Designing an antibody Fv against a Clostridium perfringens C40 family peptidase

The target is a C40 family peptidase from Clostridium perfringens, or possibly one domain of it: SSVTTWSLLELGRAVPPSEMKRGDLLFFDTAGRNGHVGIWLGDGKFLNDSSSKGVSIGDLNSPYWKSNFNGNVRRIIE

The starting binder is an antibody Fv, with heavy-chain and light-chain variable domains: VH: QVQLVQSGAEVKKPGASVKVSCKASGYSFTTHYLHWVRQAPGQGLEWMGETNIFENKATYNEKFKGKATMTRDTSTSTAYMELSSLRSEDTAVYYCTIFYSSSGYKAYWGQGTLVTVSS VL: DIVMTQTPLSLSVTPGQPASISCRSSQSLLDSEGDNWLEWYLQKPGQSPKLLIYKASNRASGVPDRFSGSGSGTDFTLKISRVEAEDVGVYYCFQWLQDPYTFGQGTKLEIK

This is the structural model for those sequences.
């Protein structure tokens, strides 16, 4: 399971968080380093599959996601 | 070593403006929200707002909308807060801070910048 | 706005004795993931605030184990098992679950 998110880290190119755009992958340390991934939707929102809510929209401005976001962003689709 | 180093003390007259800087080092500046907190003389701490890590937008405590403008320059790893139309009640120490860091869950605070507004 | 109420506002303690500070929030600080977004800070005279406790009960890096935090939801407590001279200052609780983020009024701790 952790291999899946680490494999995604090797895809595409690294992008600074200030340059994120819709479709970029962002990584979180909620299940160990880089153990959780979301898809950026813009305006602070991202799509993810959380253990408590299933597939849902997360908010990077919330303290939970803000504190667990590790700064890794990957752009797969140009 | 994470450091937040703020500009020096300022003395201003009522009606003027002031721009406080906060230079960050020792971490990736663009991956952490940066916050501003004020402390009037003899008073408690008050959160003023933050700049986010995307779109370089600020979110303000409603109390300070129109008074404070928060910006950052990623090329110099420096955050700024400008206070406009200064009044005597704006006299305070202003801190920049990151409430959280991923390494050991540490908070880092600047040394504070005293802004004194007097005639 | 979430109002944070600390008691007592002032505390005078004999060295070596325990101290306890209460913080009550007007709304629950517990998020949907089970974390309490409550922190404790110490501001020593002439210094910037320093983090003591995060997520209600976790000691920050480098904080002595005589400091402990407890509580959940709306009621939180900071305890110092044996007060030392270096513990003098103002203690603040702080919530950052909900914008605007808010501090308690502060509790001034002095040595008797």
């Amino acid at each position: 399971s952790s291999v899946t998110t680490w494999s995604l880290l090797e895809l595409g190119r690294a992008v600074p968080p200030s340059e994120m755009k819709r479709g970029d992958l962002l990584f979180f340390d909620t299940a160990g380093r880089n153990g959780h991934v979301g898809i950026w939707l813009g305006d602070g929102k991202f799509l993810n599959d959380s253990s408590s809510k299933g597939v849902s929209i997360g908010d990077l401005n919330s303290p939970y996601w803000k504190s667990n976001f590790n700064g890794n962003v990957r752009r797969i689709i140009e | 070593q994470v450091q937040l180093v703020q500009s020096g003390a300022e003395v201003k007259k009522p009606g003027a403006s002031v721009k406080v800087s906060c230079k960050a080092s020792g971490y990736s500046f663009t991956t952490h929200y940066l916050h501003w907190v004020r402390q009037a003389p003899g008073q408690g701490l008050e959160w003023m707002g933050e700049t986010n890590i995307f779109e370089n937008k600020a979110t303000y405590n409603e109390k300070f909308k129109g008074k404070a403008t928060m910006t950052r320059d990623t090329s110099t790893s420096t955050a700024y807060m400008e206070l406009s139309s200064l009044r005597s009640e704006d006299t305070a120490v202003y801190y920049c801070t990151i409430f959280y860091s991923s390494s050991g869950y540490k908070a880092y605070w600047g040394q504070g910048t005293l802004v004194t507004v007097s005639s | 706005d979430i109002v944070m109420t600390q008691t007592p506002l002032s505390l005078s303690v004999t060295p070596g004795q325990p101290a306890s500070i209460s913080c009550r929030s007007s709304q629950s600080l517990l998020d949907s993931e089970g974390d309490n977004w409550l922190e404790w800070y110490l501001q020593k005279p002439g210094q910037s605030p320093k983090l003591l406790i995060y997520k209600a009960s976790n000691r920050a890096s480098g904080v002595p184990d005589r400091f402990s935090g407890s509580g959940s939801g709306t009621d939180f407590t900071l305890k110092i098992s044996r007060v030392e001279a270096e513990d003098v200052g103002v203690y603040y609780c702080f919530q950052w679950l909900q914008d605007p983020y808010t501090f308690g009024q502060g509790t001034k701790l002095e040595i008797k």

The site includes a helical stretch of the target bearing Pro63, Tyr64, Lys66 and Ser67, a hydrophobic group formed by Met20, Trp40 and Leu60, and loop residues such as Pro17, Ser18 and Asn61. Numbering runs sequentially along each chain and follows no antibody scheme. All structures and binding effects here are inferred by computation, not observed in experiments.

Would heavy-chain T31I with light-chain W96L hurt how the starting binder sticks to the target? Thr31 rests against target Pro17 and Gly71, while Trp96 covers target Pro63, Lys66 and Ser67. Yes, the pair is predicted to hurt. No reliable bound structure emerges. Leucine may cover the helix less well than tryptophan, but either edit could be responsible.

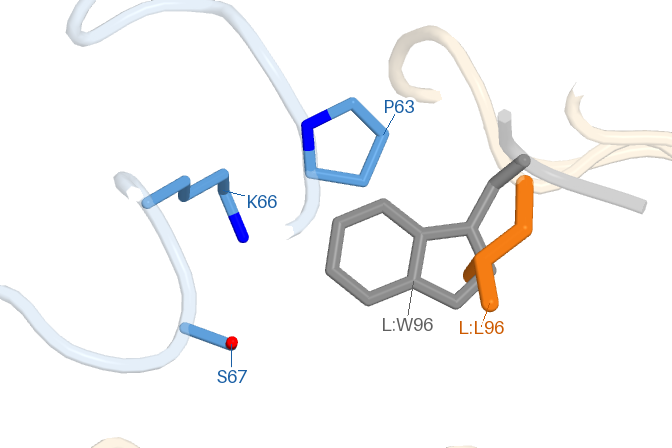
Light-chain W96L, with the old side chain in gray, the new one in orange, and target Pro63, Lys66 and Ser67 in blue. Dashes in these pictures mark polar contacts in a single prediction; the text follows the consensus of the predictions, so the two can differ.

How would heavy-chain Y33K and H35T change engagement with the target? Tyr33 hydrogen-bonds to target Asn61 and the Leu60 backbone and lies against Asn61 and Lys66, while binder His35 just grazes that lysine. They weaken predicted engagement. The variant cannot be placed with confidence, perhaps because it trades a ring for a positive charge beside target Lys66.

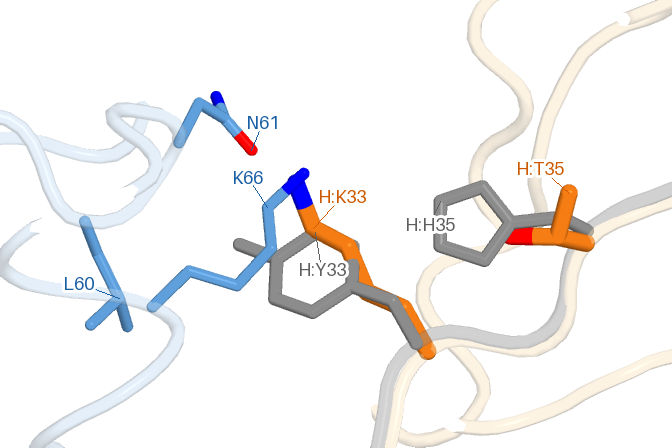
Heavy-chain Y33K and H35T, overlaid on the earlier pose, with target Leu60, Asn61 and Lys66.

Is heavy-chain Y33T with light-chain W37Q expected to increase affinity? Tyr33 meets target Leu60, Asn61 and Lys66, and Trp37 lies across target Pro63, Tyr64 and Ser67. No, a decrease is expected. The binding geometry is uncertain, but two smaller polar side chains probably cannot replace so much aromatic surface.

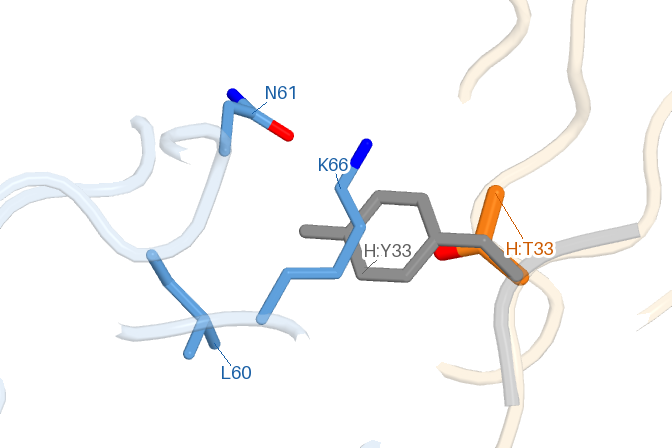
Heavy-chain Y33T, overlaid on the earlier pose, with target Leu60, Asn61 and Lys66.

Is light-chain D31K with E33P an improvement or a regression over the running best, still the starting design? Asp31 brushes target Tyr64, while Glu33 leans on that ring and hydrogen-bonds to target Ser52. It is a predicted regression. There is no dependable structure to inspect, though a charge reversal and a backbone-restricting proline could each disturb this CDR-L1 loop.

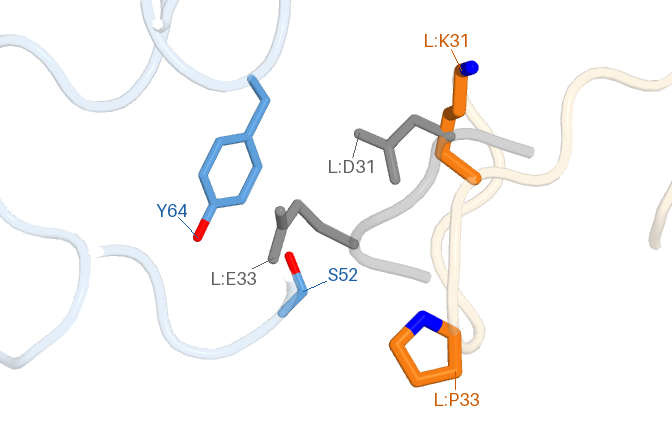
Light-chain D31K and E33P, overlaid on the earlier pose, with target Ser52 and Tyr64.

Would heavy-chain H32R and Y33F hurt binding? His32 has no lasting target contact, whereas Tyr33 makes its hydrogen bonds to target Leu60 and Asn61. No, they are predicted to help greatly, and this variant becomes the running best. Phe33 gives up those bonds but stays against target Lys66, and Arg32 finds no stable partner. Light-chain Glu33 exchanges its bond to target Ser52 for a salt bridge with Lys53. The tyrosine hydroxyl may cost more to accommodate than its bonds repay, although this step alone cannot separate the edits.

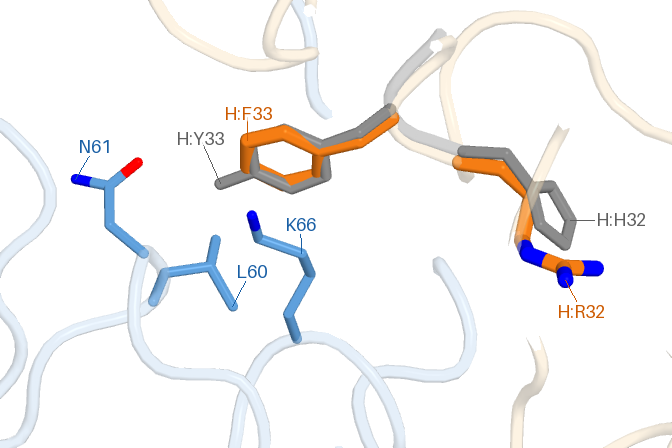
Heavy-chain H32R and Y33F with target Leu60, Asn61 and Lys66.

How would heavy-chain F33Y and F54Y change engagement? Phe33 touches target Lys66, and Phe54 nestles against target Met20, Trp40, Gly44 and Leu60. They sharply weaken computed engagement, leaving no trustworthy bound arrangement. Each edit adds a hydroxyl that needs room and a polar partner, and either could be the obstacle here.

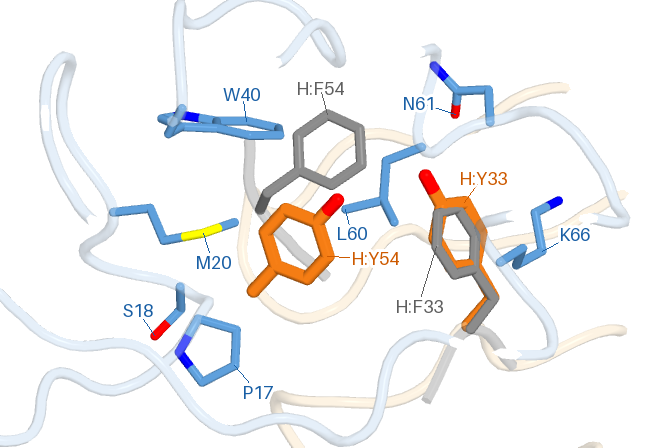
Heavy-chain F33Y and F54Y, overlaid on the earlier pose, with target residues including Met20, Trp40, Leu60 and Lys66.

Is heavy-chain T30I with light-chain E33S expected to increase affinity? Thr30 sits against target Ser18, while Glu33 pairs with target Lys53 and touches Tyr64. No, a decrease is expected. Ile30 reaches target Pro17 as well as Ser18, and Ser33 keeps only the Tyr64 contact. Losing the salt bridge may outweigh both the added packing and the disappearance of a close approach between heavy-chain Glu55 and the like-charged target Asp43.

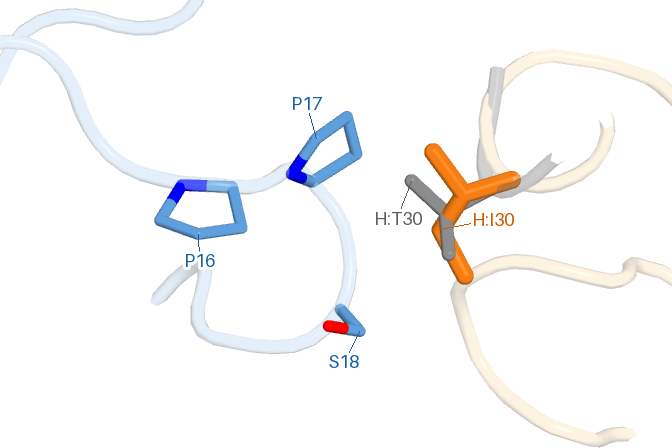
Heavy-chain T30I with target Pro16, Pro17 and Ser18.

Is heavy-chain I53P with F54Y an improvement or a regression? Ile53 touches target Phe69 and shares a backbone hydrogen bond with Ser18, while Phe54 occupies the hydrophobic patch around target Trp40. It is a predicted improvement, and both edits join the running best. Pro53 keeps the backbone bond but lets go of Phe69. Tyr54 retains the ring's packing and adds a hydrogen bond to target Asn61. That bond may help, as may a loop stiffened by proline.

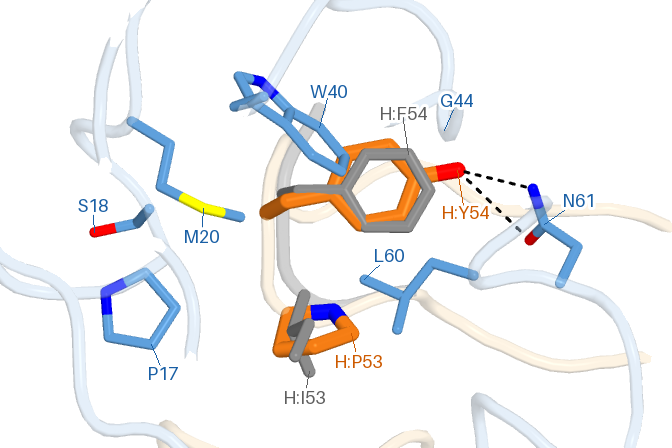
Heavy-chain I53P and F54Y with target residues including Ser18, Met20, Trp40, Leu60 and Asn61.

Would heavy-chain F33Y alone hurt binding? Phe33 now lies against target Leu60, Asn61 and Lys66. Yes, it is predicted to hurt badly, and the binder can no longer be reliably positioned. Because only a hydroxyl changes, this step isolates a preference for phenylalanine. The extra group plausibly shifts the ring or is costly to strip of water.

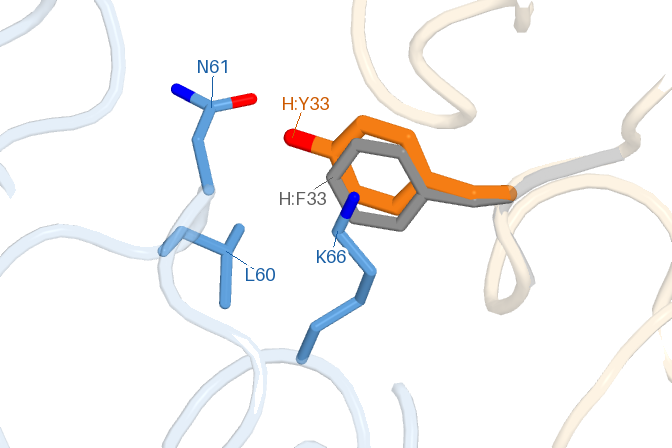
Heavy-chain F33Y, overlaid on the earlier pose, with target Leu60, Asn61 and Lys66.

How would heavy-chain Y54N with light-chain L97V change engagement? Tyr54 covers target Met20, Trp40, Gly44 and Leu60 and bonds to Asn61, while Leu97 only skims target Pro63. Predicted engagement becomes much weaker. The new contacts are uncertain, but asparagine seems too small and polar for the hydrophobic patch. The valine may contribute too.

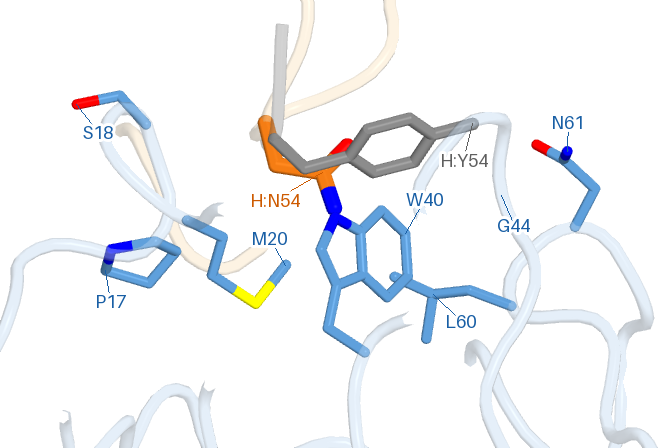
Heavy-chain Y54N with target residues including Met20, Trp40, Gly44, Leu60 and Asn61.

Is heavy-chain Y54D with light-chain W96F expected to increase affinity? Tyr54 fills the same patch, and Trp96 rests on target Pro63 and Lys66. No, a large decrease is expected, and no convincing complex forms in the model. Placing a carboxylate against hydrophobic residues is probably costly, and the smaller light-chain ring may add to the loss.

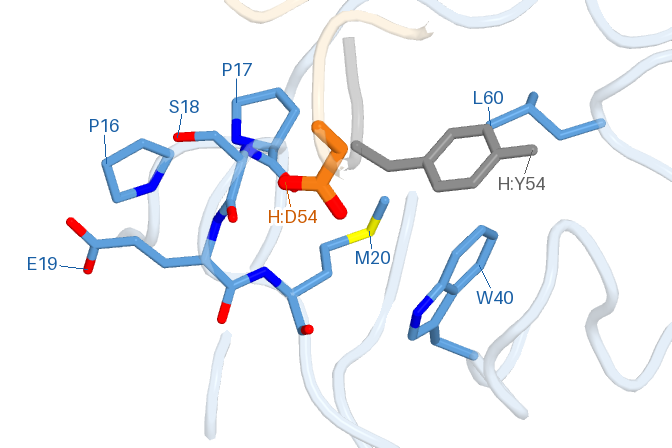
Heavy-chain Y54D, overlaid on the earlier pose, with target residues including Glu19, Met20, Trp40 and Leu60.

Is heavy-chain E50L an improvement or a regression over the running best? Glu50 forms a salt bridge with target Lys66. It is a large predicted regression, with no well-defined binding mode. Leucine cannot balance the lysine's charge, which likely matters all the more because the binder's aromatic rings partly shield that lysine from water.

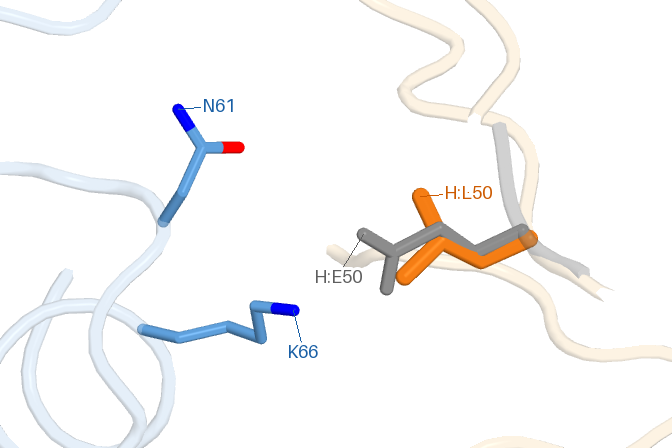
Heavy-chain E50L, overlaid on the earlier pose, with target Asn61 and Lys66.

Would heavy-chain Y100S hurt how the binder sticks? Tyr100, in CDR-H3, presses against target Ser67. Yes, it is predicted to hurt a great deal. Ser100 hardly reaches Ser67, and heavy-chain Ser102 loses its backbone-to-backbone hydrogen bond with that residue. Gains elsewhere, including a bond from heavy-chain Arg32 to the target Phe69 backbone, do not compensate. The ring probably both supplies contact and holds its loop in place.

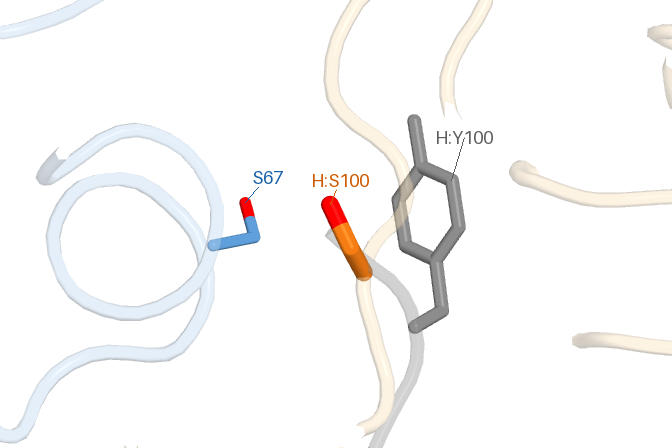
Heavy-chain Y100S with target Ser67.

How would light-chain D31V and E33L change engagement? Asp31 lightly touches target Tyr64, while Glu33 lies against it and pairs with target Lys53. They greatly weaken modelled engagement. Val31 has no persistent contact, and Leu33 keeps Tyr64 without the salt bridge. Heavy-chain Tyr100 loses its packing on target Ser67, and light-chain Trp96 trades target Pro63 for Ser67. Removing the two acids may therefore reseat the binder on the helix.

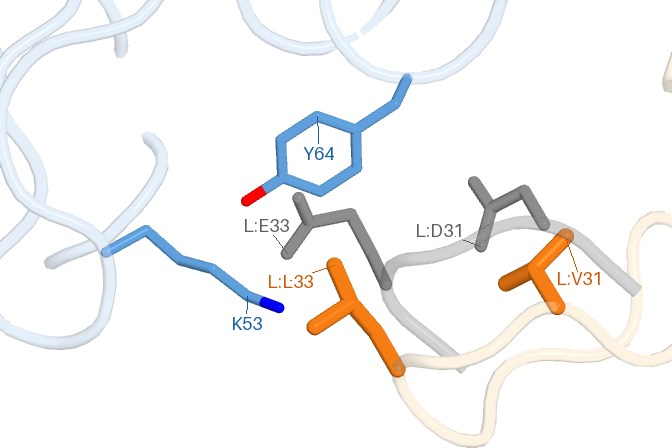
Light-chain D31V and E33L with target Lys53 and Tyr64.

Are heavy-chain T31E and S103G expected to increase affinity? Thr31 sits on target Gly71, and Ser103 grazes target Asp29. No, a decrease is expected. Both replacements keep those contacts, and heavy-chain Arg32 even gains a hydrogen bond to the target Phe69 backbone, so the contacts do not explain the result.

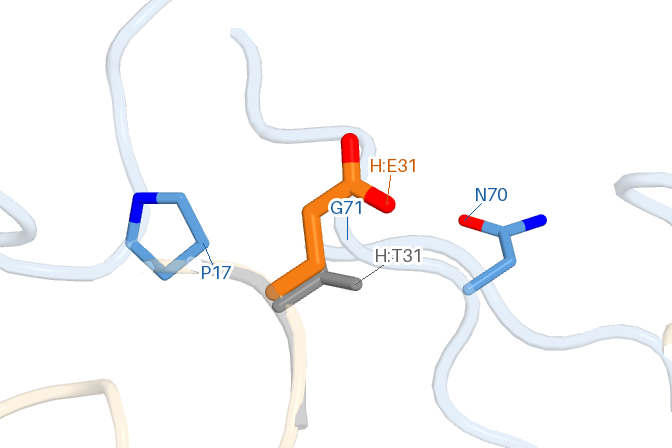
Heavy-chain T31E with target Pro17, Asn70 and Gly71.

Is heavy-chain F33Y with light-chain L97M an improvement or a regression? Phe33 meets target Leu60, Asn61 and Lys66, and Leu97 is at the fringe of target Pro63. It is a predicted regression. Met97 remains marginal, while Tyr33 recovers its original hydrogen bonds to target Asn61 and the Leu60 backbone but no longer packs against Leu60. Although two residues change, this fits the idea that those bonds do not repay the hydroxyl's cost.

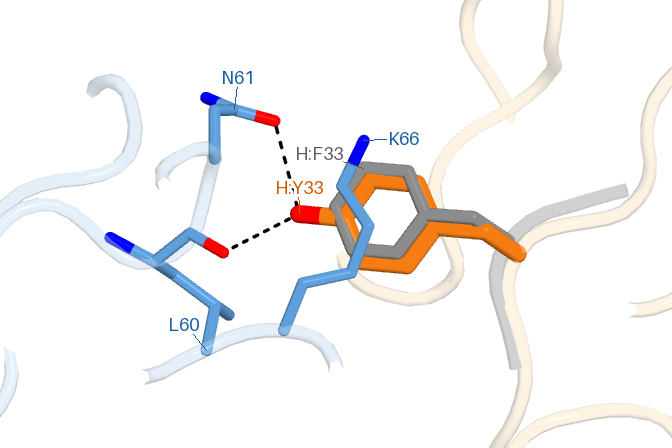
Heavy-chain F33Y with target Leu60, Asn61 and Lys66.

Would heavy-chain Y54F and S101N hurt binding? Tyr54 combines hydrophobic packing with its bond to target Asn61, and Ser101 scarcely meets target Ser67. Yes, they are predicted to hurt. Phe54 keeps the packing without the bond, and heavy-chain Phe33 slips off target Leu60. Asn101 settles against Ser67 and light-chain Ser32 bonds to target Lys53, but these gains fall short. The Tyr54 hydroxyl appears useful, though its effect is not isolated.

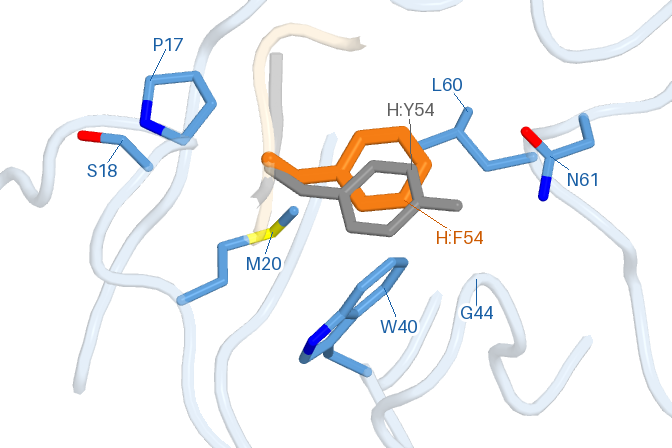
Heavy-chain Y54F with target residues including Met20, Trp40, Gly44, Leu60 and Asn61.

How would heavy-chain T30D change engagement? In the running best, Thr30 only brushes target Pro17. It strengthens predicted engagement, and the edit is kept. Asp30 makes glancing contact with target Pro16 and Pro17, while heavy-chain Tyr54 loses its packing against target Met20. These contacts offer no clear reason for the gain.

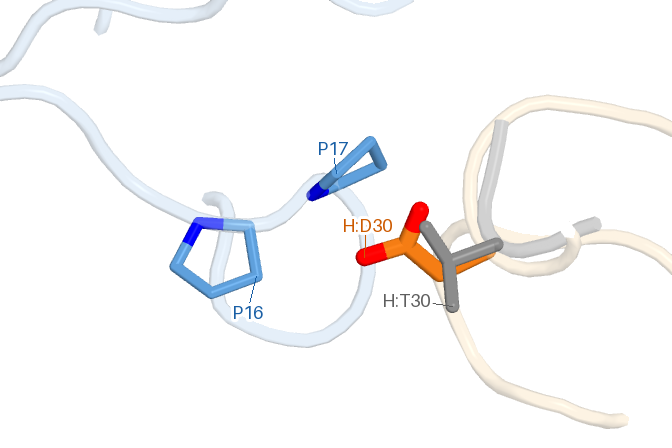
Heavy-chain T30D with target Pro16 and Pro17.

The best design overall carries heavy-chain T30D, H32R, Y33F, I53P and F54Y, with the light chain unchanged. It is predicted to bind far better than the start, and its interface is modelled with confidence. Its sequence is: VH: QVQLVQSGAEVKKPGASVKVSCKASGYSFDTRFLHWVRQAPGQGLEWMGETNPYENKATYNEKFKGKATMTRDTSTSTAYMELSSLRSEDTAVYYCTIFYSSSGYKAYWGQGTLVTVSS VL: DIVMTQTPLSLSVTPGQPASISCRSSQSLLDSEGDNWLEWYLQKPGQSPKLLIYKASNRASGVPDRFSGSGSGTDFTLKISRVEAEDVGVYYCFQWLQDPYTFGQGTKLEIK

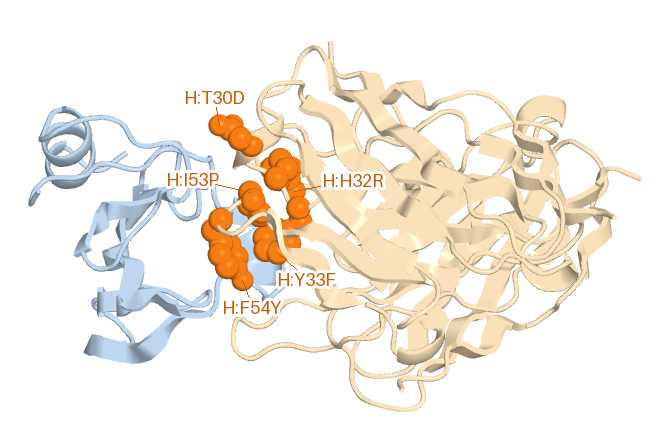
The whole final complex, with the target in pale blue, the binder in pale orange, and side chains that differ from the start as orange spheres.

The predictions favor a binder that lines the target helix with aromatic rings and gives target Lys66 an acidic partner. Single edits support glutamate at heavy-chain 50, tyrosine at heavy-chain 100, and phenylalanine over tyrosine at heavy-chain 33. Light-chain Trp37 and Trp96 also cover the helix, though they are only changed alongside other residues. Hydrogen bonds complete this face, from light-chain Tyr101 to target Lys66 and from heavy-chain Ser102 to target Ser67 and Asn68.

Beside the helix, the predictions favor a ring at heavy-chain 54 against target Trp40 and Leu60, best as a tyrosine that reaches target Asn61 in the company of heavy-chain Pro53. Aspartate is preferred to threonine at heavy-chain 30 for reasons that remain unclear, and heavy-chain Arg32 is carried along without separate evidence. Keeping light-chain Glu33 beside target Tyr64 also looks favorable, although that rests on paired edits and its salt bridge to target Lys53 is not among the final contacts.

The changes to avoid, on these predictions, are replacing interface rings with small or charged side chains, removing the acid beside target Lys66, stripping the acids from CDR-L1, and restoring the hydroxyl at heavy-chain 33, even though it can form hydrogen bonds there.